The binder covers a mostly helical surface of YxaF from Jannaschia, together with the loop near the target's amino terminus. This surface mixes nonpolar side chains with charged ones, many of them arginine and lysine. The binder is an 81-residue miniprotein that meets it with β-strands, loops and a helix.

Target sequence: MSETQDPPPRSLTTPEKLIAAASQLFRVRGYAGTGIAEILKAAGVPKGSLYHHFPGGKEDLALACADVGGKVMLRMLDRAMADAETLEEALDVFAAGMERAFARHGDWRGCPVTSTLIDGGGPPKFAERARSIFADWEAAFADHYARLGASDPAALARASLTVVQGAWAQARAHDDAARMRDVAPILKALARNEMGRPKAPRIRSLP

Starting binder sequence: MDDDILLMISFLNEDGTTFSLDIFDGDNIVTFTVELDEDGRFTVRAEDDDDPDSLNNSDYPSLLLEAIQIMANILEALRNR

The predicted pose of the binder on its target:
């Protein structure tokens, strides 16, 4: 019998500590307003470790922070929609999940990617990375919508990102997580115009 | 394989004495609320058990303590403005 001890309790690696500290500081102060020394002190890591793990310095670290936020959103999205059997169910579960996430975190009041890469005062290449992450989110939405029978999954996915960003702005302005629930009726209405009508399909748009 | 720990932390009030901590470890999500009292001690509460998939995992005490130290350091940095 091999005594397989439980694995030791997990510890954060140096890059994980840097990402955790920088993510919060960037959200509070913006990218431009956050200093490297501040991040190192908050992370509790040696002065030389930033450039060892992130050769481009603060810029590489911010990109990594946004990548983490992007992955977290993908995991939350996939979990919300994986078991849905209808498009209407998927939209309801997603909106409820967004409401819960907003309410649970309090100060988490917006898109982690937008706050770091768009609104933070950083260089133009940040917008390029944000577009890439949003494209990943759009692809994930579209895959679920295609599985669930949407007639134009890509268009509904694009609308979903737009509506979620607007709902975040409204929820923040009103300090009210219930405003995140508005995503569901809006997206359902858009989906009905593409697939839910009982009669002949409509022409979605003319060029 | 993408098995790194993902951590999201957010202040729940303006003075930063209450914050949330989400730990994403593979398929596990563990969420804590942390409150710093006036003596500098902290109280940790697991989030509501509405989601059984968000159950606590005994592997997280070290991650939680490290995350709390990071947040305490952030609060000190923000105070120095």
């Amino acid at each position: 019998m091999s005594e397989t001890q439980d694995p030791p309790p997990r510890s954060l690696t140096t890059p994980e500590k840097l990402i955790a500290a920088a993510s919060q500081l960037f959200r509070v102060r913006g990218y431009a307003g956050t200093g490297i020394a501040e991040i190192l002190k908050a992370a509790g890591v040696p002065k030389g470790s930033l450039y060892h793990h992130f050769p481009g310095g603060k810029e590489d670290l911010a990109l990594a922070c946004a990548d983490v936020g992007g992955k977290v959103m993908l995991r939350m999205l996939d979990r919300a929609m994986a078991d849905a059997e209808t498009l209407e169910e998927a939209l309801d579960v997603f909106a409820a999940g967004m409401e819960r996430a907003f309410a649970r975190h309090g100060d988490w009041r917006g898109c982690p990617v937008t706050s770091t890469l768009i609104d933070g005062g950083g260089p133009p290449k940040f917008a390029e990375r944000a577009r890439s992450i949003f494209a990943d989110w759009e692809a994930a939405f579209a895959d679920h919508y295609a599985r669930l029978g949407a007639s134009d999954p890509a268009a509904l996915a694009r609308a979903s990102l737009t509506v979620v960003q607007g709902a975040w702005a409204q929820a923040r302005a009103h300090d009210d997580a219930a405003r995140m629930r508005d995503v569901a009726p809006i997206l359902k209405a858009l989906a009905r115009n593409e697939m839910g009508r009982p009669k002949a399909p409509r022409i979605r748009s003319l060029p | 394989m993408d098995d790194d720990i993902l951590l999201m932390i957010s202040f729940l009030n303006e003075d930063g004495t209450t914050f949330s901590l989400d730990i994403f470890d593979g398929d596990n999500i563990v969420t804590f609320t942390v409150e710093l009292d006036e003596d500098g001690r902290f109280t940790v509460r697991a989030e509501d058990d509405d989601d059984p998939d968000s159950l606590n995992n005994s592997d997280y005490p070290s991650l939680l303590l490290e995350a709390i130290q990071i947040m305490a350091n952030i609060l000190e940095a923000l105070r120095n403005r």

All structures and effects described here come from computation, and none has been measured in an experiment. Substitutions are always in the binder, and each candidate is compared with the current lead, initially the starting design.

The first candidate is p.Leu63Ile + p.Leu78His, both in the binder's helix. Leu63 rests against target Arg10, Ser11 and Leu12, and Leu78 against target Val28 and Arg29. The result is a predicted gain, and the pair becomes the current lead. Ile63 keeps the contact with target Leu12, while His78 hydrogen-bonds to Arg29. Elsewhere, binder Ser10 and Ser20 gain hydrogen bonds to target Trp108 and the Arg104 backbone, respectively. These polar contacts may explain the gain, but neither substitution can be credited alone.

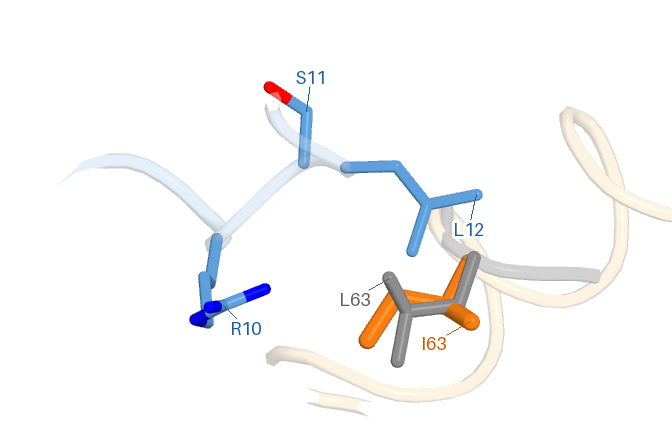
p.Leu63Ile beside target Arg10, Ser11 and Leu12, with the old side chain gray, the new one orange and target residues blue. In every panel, a dashed line is a polar contact in that particular model; a bond that most other predictions lack is treated as absent in the text.

Next comes p.Ser10Glu + p.Glu66Leu + p.Asn73Ser. Ser10, on the first strand, hydrogen-bonds to target His105, Asp107 and Trp108. On the helix, Glu66 bonds to the backbone of target Leu12 and forms a salt bridge with Lys17, while Asn73 bonds to the backbone of target Lys41 and Ala42. A large predicted loss follows. The binder shifts, Glu10 only grazes the target, and Leu66 and Ser73 make contact without the former bonds. Removing polar anchors from both strand and helix probably unsettles the pose.

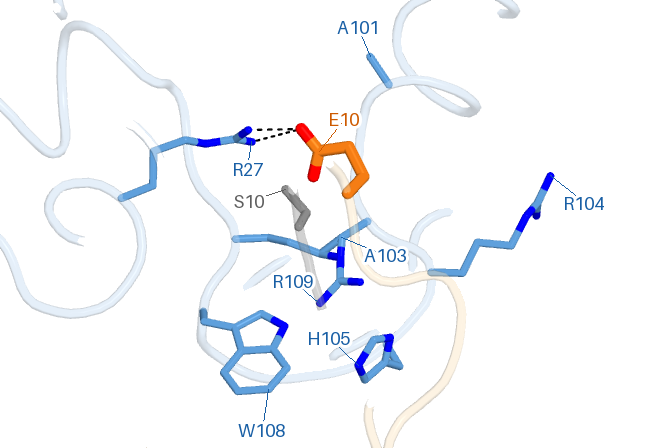
p.Ser10Glu among target residues including Arg104, His105, Trp108 and Arg109.

In p.Asp4Gln + p.Glu47Asp + p.Ser62Val, loop residue Asp4 starts near the like charge of target Glu16. Glu47, in another loop, hardly reaches target Arg104, and Ser62 on the helix brushes target Pro9, Arg10 and Ser11. This candidate gives a predicted gain and takes over as the current lead. Gln4 lies against Glu16, Asp47 forms a salt bridge with Arg104, and Val62 settles against Pro9 and Ser11. Less repulsion, a better-placed charge and closer packing could each contribute.

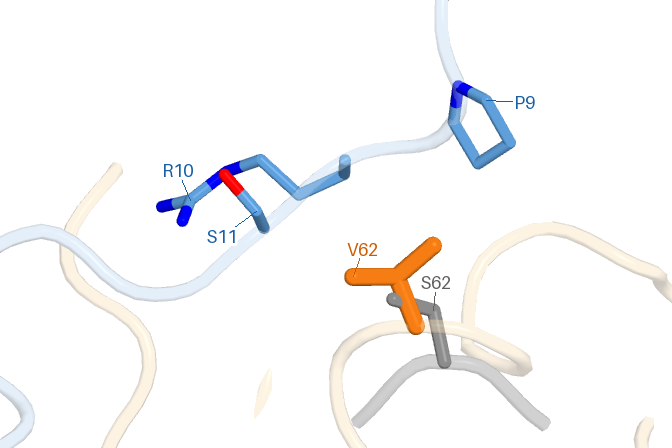
p.Ser62Val beside target Pro9, Arg10 and Ser11.

The combination p.Ser10Tyr + p.Leu21Glu + p.Ile70Tyr alters the serine bonded to target His105 and Trp108, a second-strand leucine at the fringe of target Arg104, and a helix isoleucine against target Lys17 and Ala21. The predicted loss is large. No reliable binding arrangement emerges, so new contacts cannot be assigned. The bulky tyrosines may not fit where smaller side chains sat.

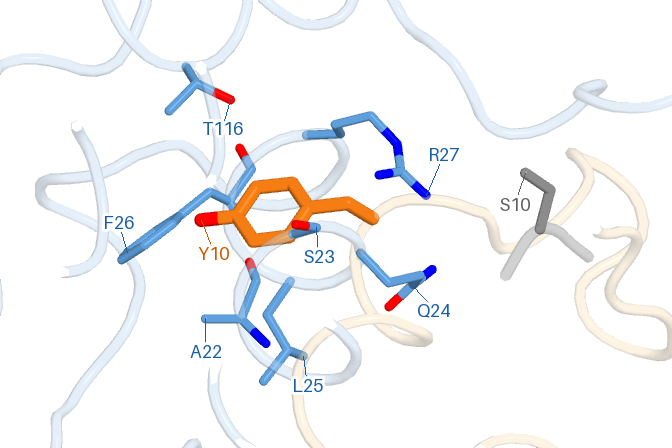
p.Ser10Tyr laid onto the earlier design's pose, near target residues including Gln24, Leu25, Phe26 and Arg27.

Two strand aromatics change in p.Phe11Ile + p.Phe24Trp. Phe11 makes a backbone hydrogen bond to target Asp107, and Phe24 leans on target Val72. Here the computation returns a large predicted loss. Ile11 retains the backbone bond, but Trp24 lies against target Lys71 and Arg75 instead of Val72. Binder Ser20 and His78 also lose their bonds to target Arg104 and Arg29. The larger ring may suit the nonpolar patch poorly, though the change at position 11 could matter too.

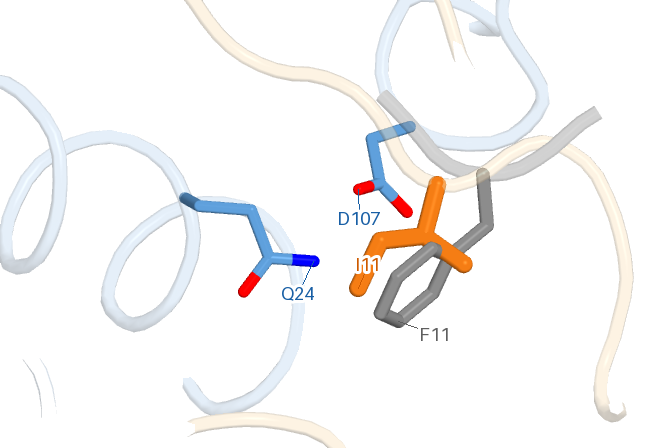
p.Phe11Ile with target Gln24 and Asp107.

On the third strand, p.Ile29Val + p.Thr31Glu replaces residues that touch target Arg79 and Arg104, respectively. There is essentially no predicted change, and the current lead stays. Glu31 keeps the Arg104 contact and adds a salt bridge to target Arg100, whereas the shorter Val29 scarcely reaches Arg79. The new charge pair and the looser packing may cancel.

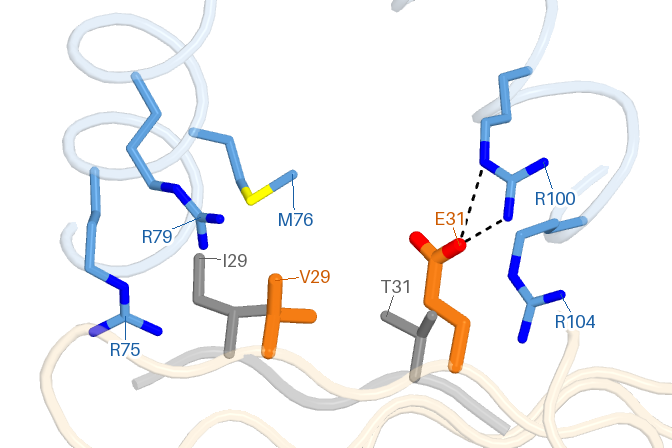
p.Ile29Val and p.Thr31Glu with target Met76, Arg79, Arg100 and Arg104.

Consider p.Phe24Leu + p.Val62Leu + p.Ile63Lys. Phe24 contacts target Val72, while Val62 and Ile63 together cover the target loop from Pro9 to Leu12. The candidate suffers a large predicted loss. Both new leucines keep their predecessors' partners, but Lys63 brings a positive charge close to target Arg10, and binder Ser20 loses its hold on target Arg104. Repulsion is a plausible cause, although it is not tested separately.

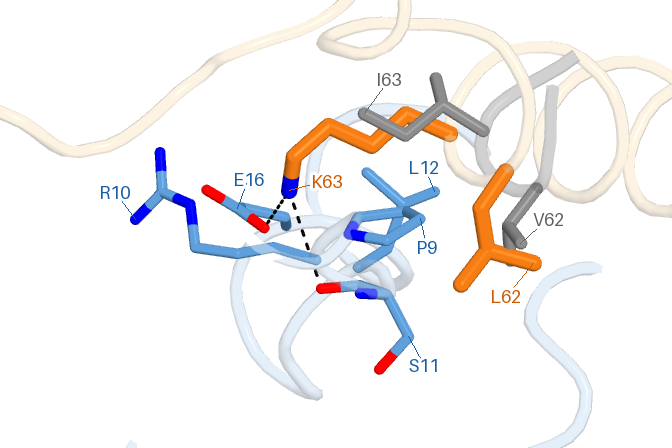
p.Val62Leu and p.Ile63Lys beside target Pro9, Arg10, Ser11 and Leu12.

The pair p.Asp22Glu + p.Glu66Asn changes two acidic residues: Asp22 on the second strand forms a salt bridge with target Arg104, and Glu66 forms one with target Lys17. The outcome is a predicted loss. Glu22 touches Arg104 and hydrogen-bonds to target His105, and Asn66 keeps the bond to the target Leu12 backbone, but neither salt bridge survives. Side-chain length, as well as charge, appears to matter.

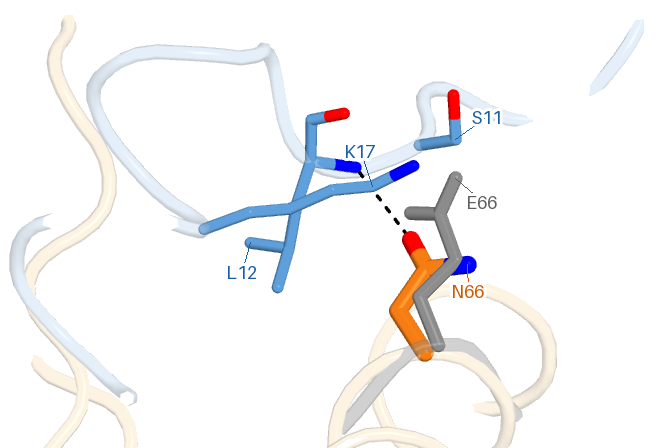
p.Glu66Asn with target Ser11, Leu12 and Lys17.

Three small residues grow in p.Ser10Asn + p.Ser20Lys + p.Ala77Tyr. Ser10 bonds to target His105 and Trp108, Ser20 bonds to the target Arg104 backbone, and Ala77 on the helix just reaches target Arg29. Together the substitutions produce a predicted loss. Asn10 keeps His105 but trades Trp108 for target Arg27, and Lys20 touches Arg104 without the hydrogen bond. Tyr77 finds target Glu38 and Lys41, which apparently cannot make up for the disturbed serine contacts.

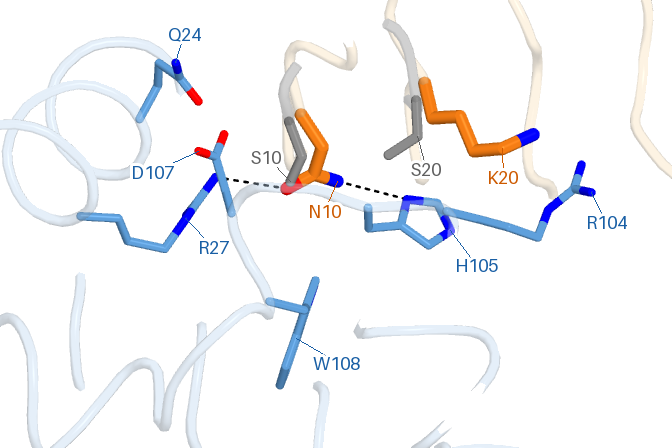
p.Ser10Asn and p.Ser20Lys with target Arg27, Arg104, His105 and Trp108.

In p.Asp22His + p.Phe24Tyr + p.Asn28Glu, the original residues supply, in order, a salt bridge to target Arg104, contact with target Val72, and no lasting target contact. This too is a predicted loss. His22 rests against target His105 without the salt bridge, Tyr24 leaves Val72 and hydrogen-bonds to target Arg75, and Glu28 finds no partner. The new bond seems a poor exchange for a charge pair and a nonpolar contact.

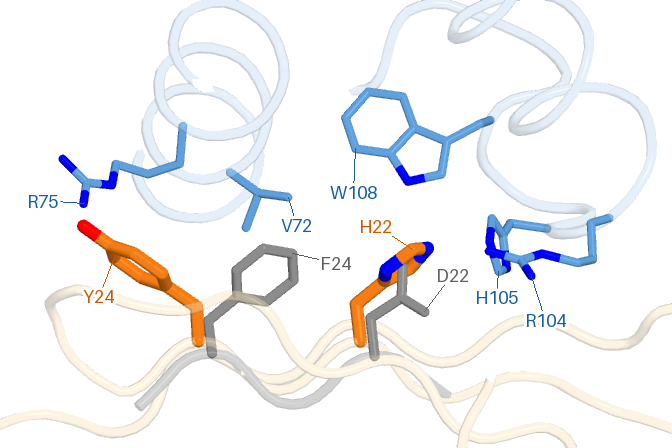
p.Asp22His and p.Phe24Tyr with target Val72, Arg75, Arg104 and His105.

The next candidate, p.Leu6Ile + p.Asp50Glu + p.Ile74Leu, makes conservative exchanges. Leu6 on the first strand touches target Val68, loop residue Asp50 has no steady partner, and Ile74 on the helix touches target Gln24. A predicted gain makes this the current lead. Ile6 spans Val68 and Val72, and Leu74 reaches Leu25 and Ala42 as well as Gln24, while Glu50 remains unengaged. Binder Phe24 also regains contact with target Met76. Leucine and isoleucine differ only in branching, so a better fit of shape is the likely explanation.

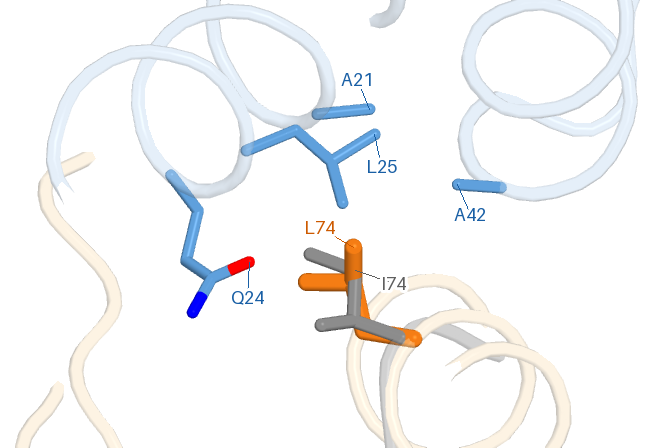
p.Ile74Leu among target Ala21, Gln24, Leu25 and Ala42.

With p.Leu12Ile + p.Glu76Leu + p.Arg81Met, the residues replaced are a loop leucine against target Arg104, a helix glutamate paired with target Lys41, and the terminal arginine, which pairs with target Glu38 but lies near the like charge of Arg29. The net effect is a predicted loss. Ile12 draws back from Arg104, Leu76 has no stable contact, and Met81 keeps only Arg29. Binder Asp22 also loses its bridge to Arg104. The missing salt bridges probably outweigh any relief from repulsion.

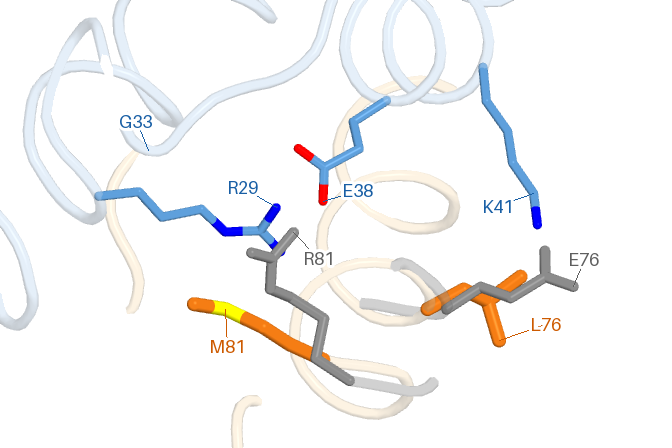
p.Glu76Leu and p.Arg81Met with target Arg29, Glu38 and Lys41.

Aromatic rings enter with p.Asn28Tyr + p.Asp47Trp + p.Val62Tyr. Asn28 skims target Arg79, Asp47 pairs with target Arg104, and Val62 touches target Pro9 and Ser11. The candidate shows a predicted loss. Neither Tyr28 nor Trp47 holds a target contact, Tyr62 retains only Pro9, and binder Ser10 loses its bonds to target Asp107 and Trp108. The added bulk seems to sacrifice specific bonds while covering little of the target.

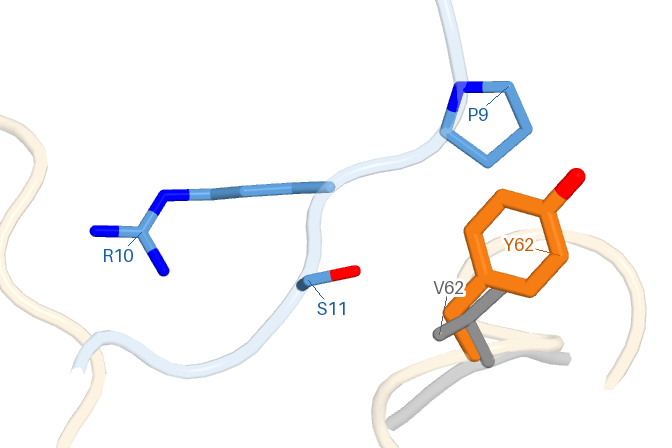
p.Val62Tyr beside target Pro9, Arg10 and Ser11.

In p.Ile5Met + p.Ile63Val + p.Arg81Thr, both isoleucines lie against target Arg10 and Leu12, Ile5 also makes a backbone bond to target Glu16, and Arg81 sits by target Arg29 and Glu38. The prediction is about level with the current lead, which is retained. Met5 and Val63 preserve the old contacts, suggesting some latitude among nonpolar side chains. Thr81 gives up both the salt bridge and the repulsion, which may offset each other.

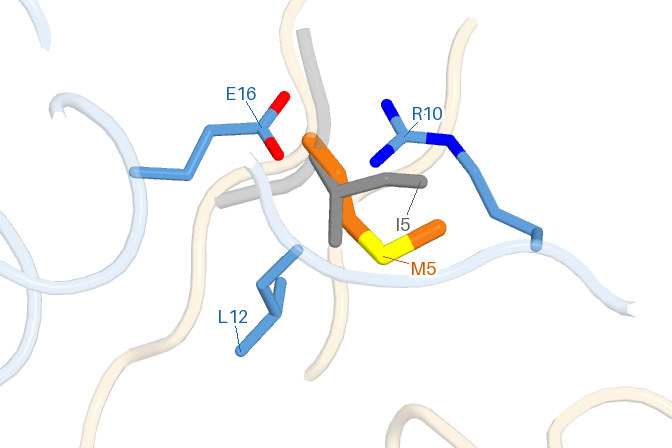
p.Ile5Met with target Arg10, Leu12 and Glu16.

The pair p.Asp47His + p.Leu74Met replaces the loop aspartate bridging to target Arg104 and the leucine against target Gln24, Leu25 and Ala42. A predicted loss results. His47 hydrogen-bonds to Arg104, but the salt bridges from binder positions 47 and 22 both disappear. Met74 touches Ala21 and Gln24 while leaving Leu25 and Ala42. Weaker charge pairing, altered packing or both may be responsible.

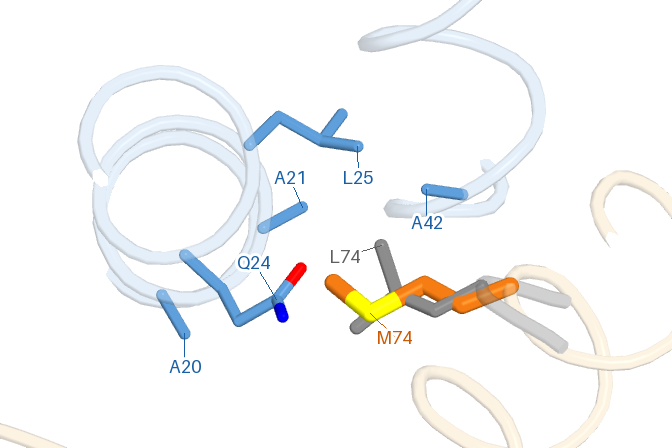
p.Leu74Met among target Ala21, Gln24, Leu25 and Ala42.

In p.Gln4Glu + p.Ile9Leu + p.Ser10Ala, Gln4 begins against target Glu16, Ile9 lightly touches target Gln24 and Trp108, and Ser10 bonds to target His105, Asp107 and Trp108. The substitutions amount to a predicted loss. Glu4 forms a salt bridge with target Lys71, and Leu9 contacts target Ala20 and makes backbone bonds to Arg27 and Asp107. Ala10, lacking a hydroxyl, merely touches target Gly106, and binder Asp22 loses its bridge to target Arg104. The broken polar network probably costs more than the new contacts return.

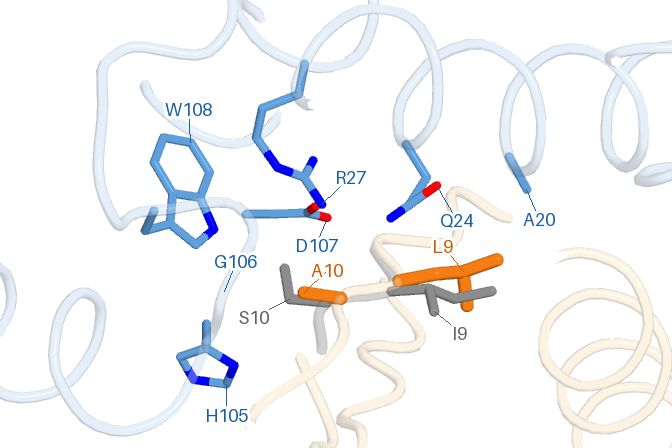
p.Ile9Leu and p.Ser10Ala with target Ala20, Arg27, His105, Gly106, Asp107 and Trp108.

The best design overall is therefore the lead established by p.Leu6Ile + p.Asp50Glu + p.Ile74Leu, which also carries p.Asp4Gln + p.Glu47Asp + p.Ser62Val + p.Leu63Ile + p.Leu78His. It shows a large predicted gain over the start, and its interface is modelled with confidence.

Final binder sequence: MDDQIILMISFLNEDGTTFSLDIFDGDNIVTFTVELDEDGRFTVRADDDEDPDSLNNSDYPVILLEAIQIMANLLEAHRNR

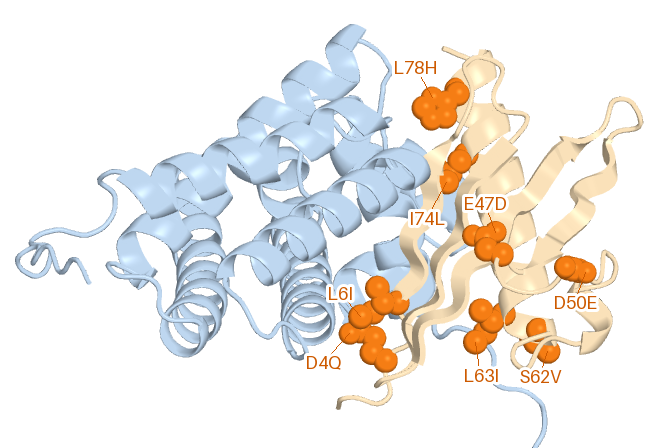
The whole final complex, with the target pale blue, the binder pale orange and side chains that differ from the start as orange spheres.

Because substitutions were tried in groups, the preferences at single positions are inferences. Against target Arg104 to Trp108, the predictions favor short polar side chains: binder Ser10 and Ser20 for hydrogen bonds, and Asp22 and Asp47 for salt bridges. Every candidate that replaces Ser10 shows a predicted loss. Along the binder's helix, they favor Glu66 for target Leu12 and Lys17, Asn73 for the backbone of Lys41 and Ala42, and Glu76 for Lys41.

Nonpolar contacts call for matching shapes: binder Ile6 and Phe24 over target Val68, Val72 and Met76, Val62 and isoleucine or valine at 63 against Pro9 to Leu12, Ile70 against Ala21, and Leu74 against Leu25 and Ala42. The predictions favor a neutral binder residue beside target Glu16, and they argue against a positive charge beside target Arg10, added aromatic bulk at binder positions 10, 24, 47, 62 and 70, and giving up the salt bridges to target Arg104 and Lys17.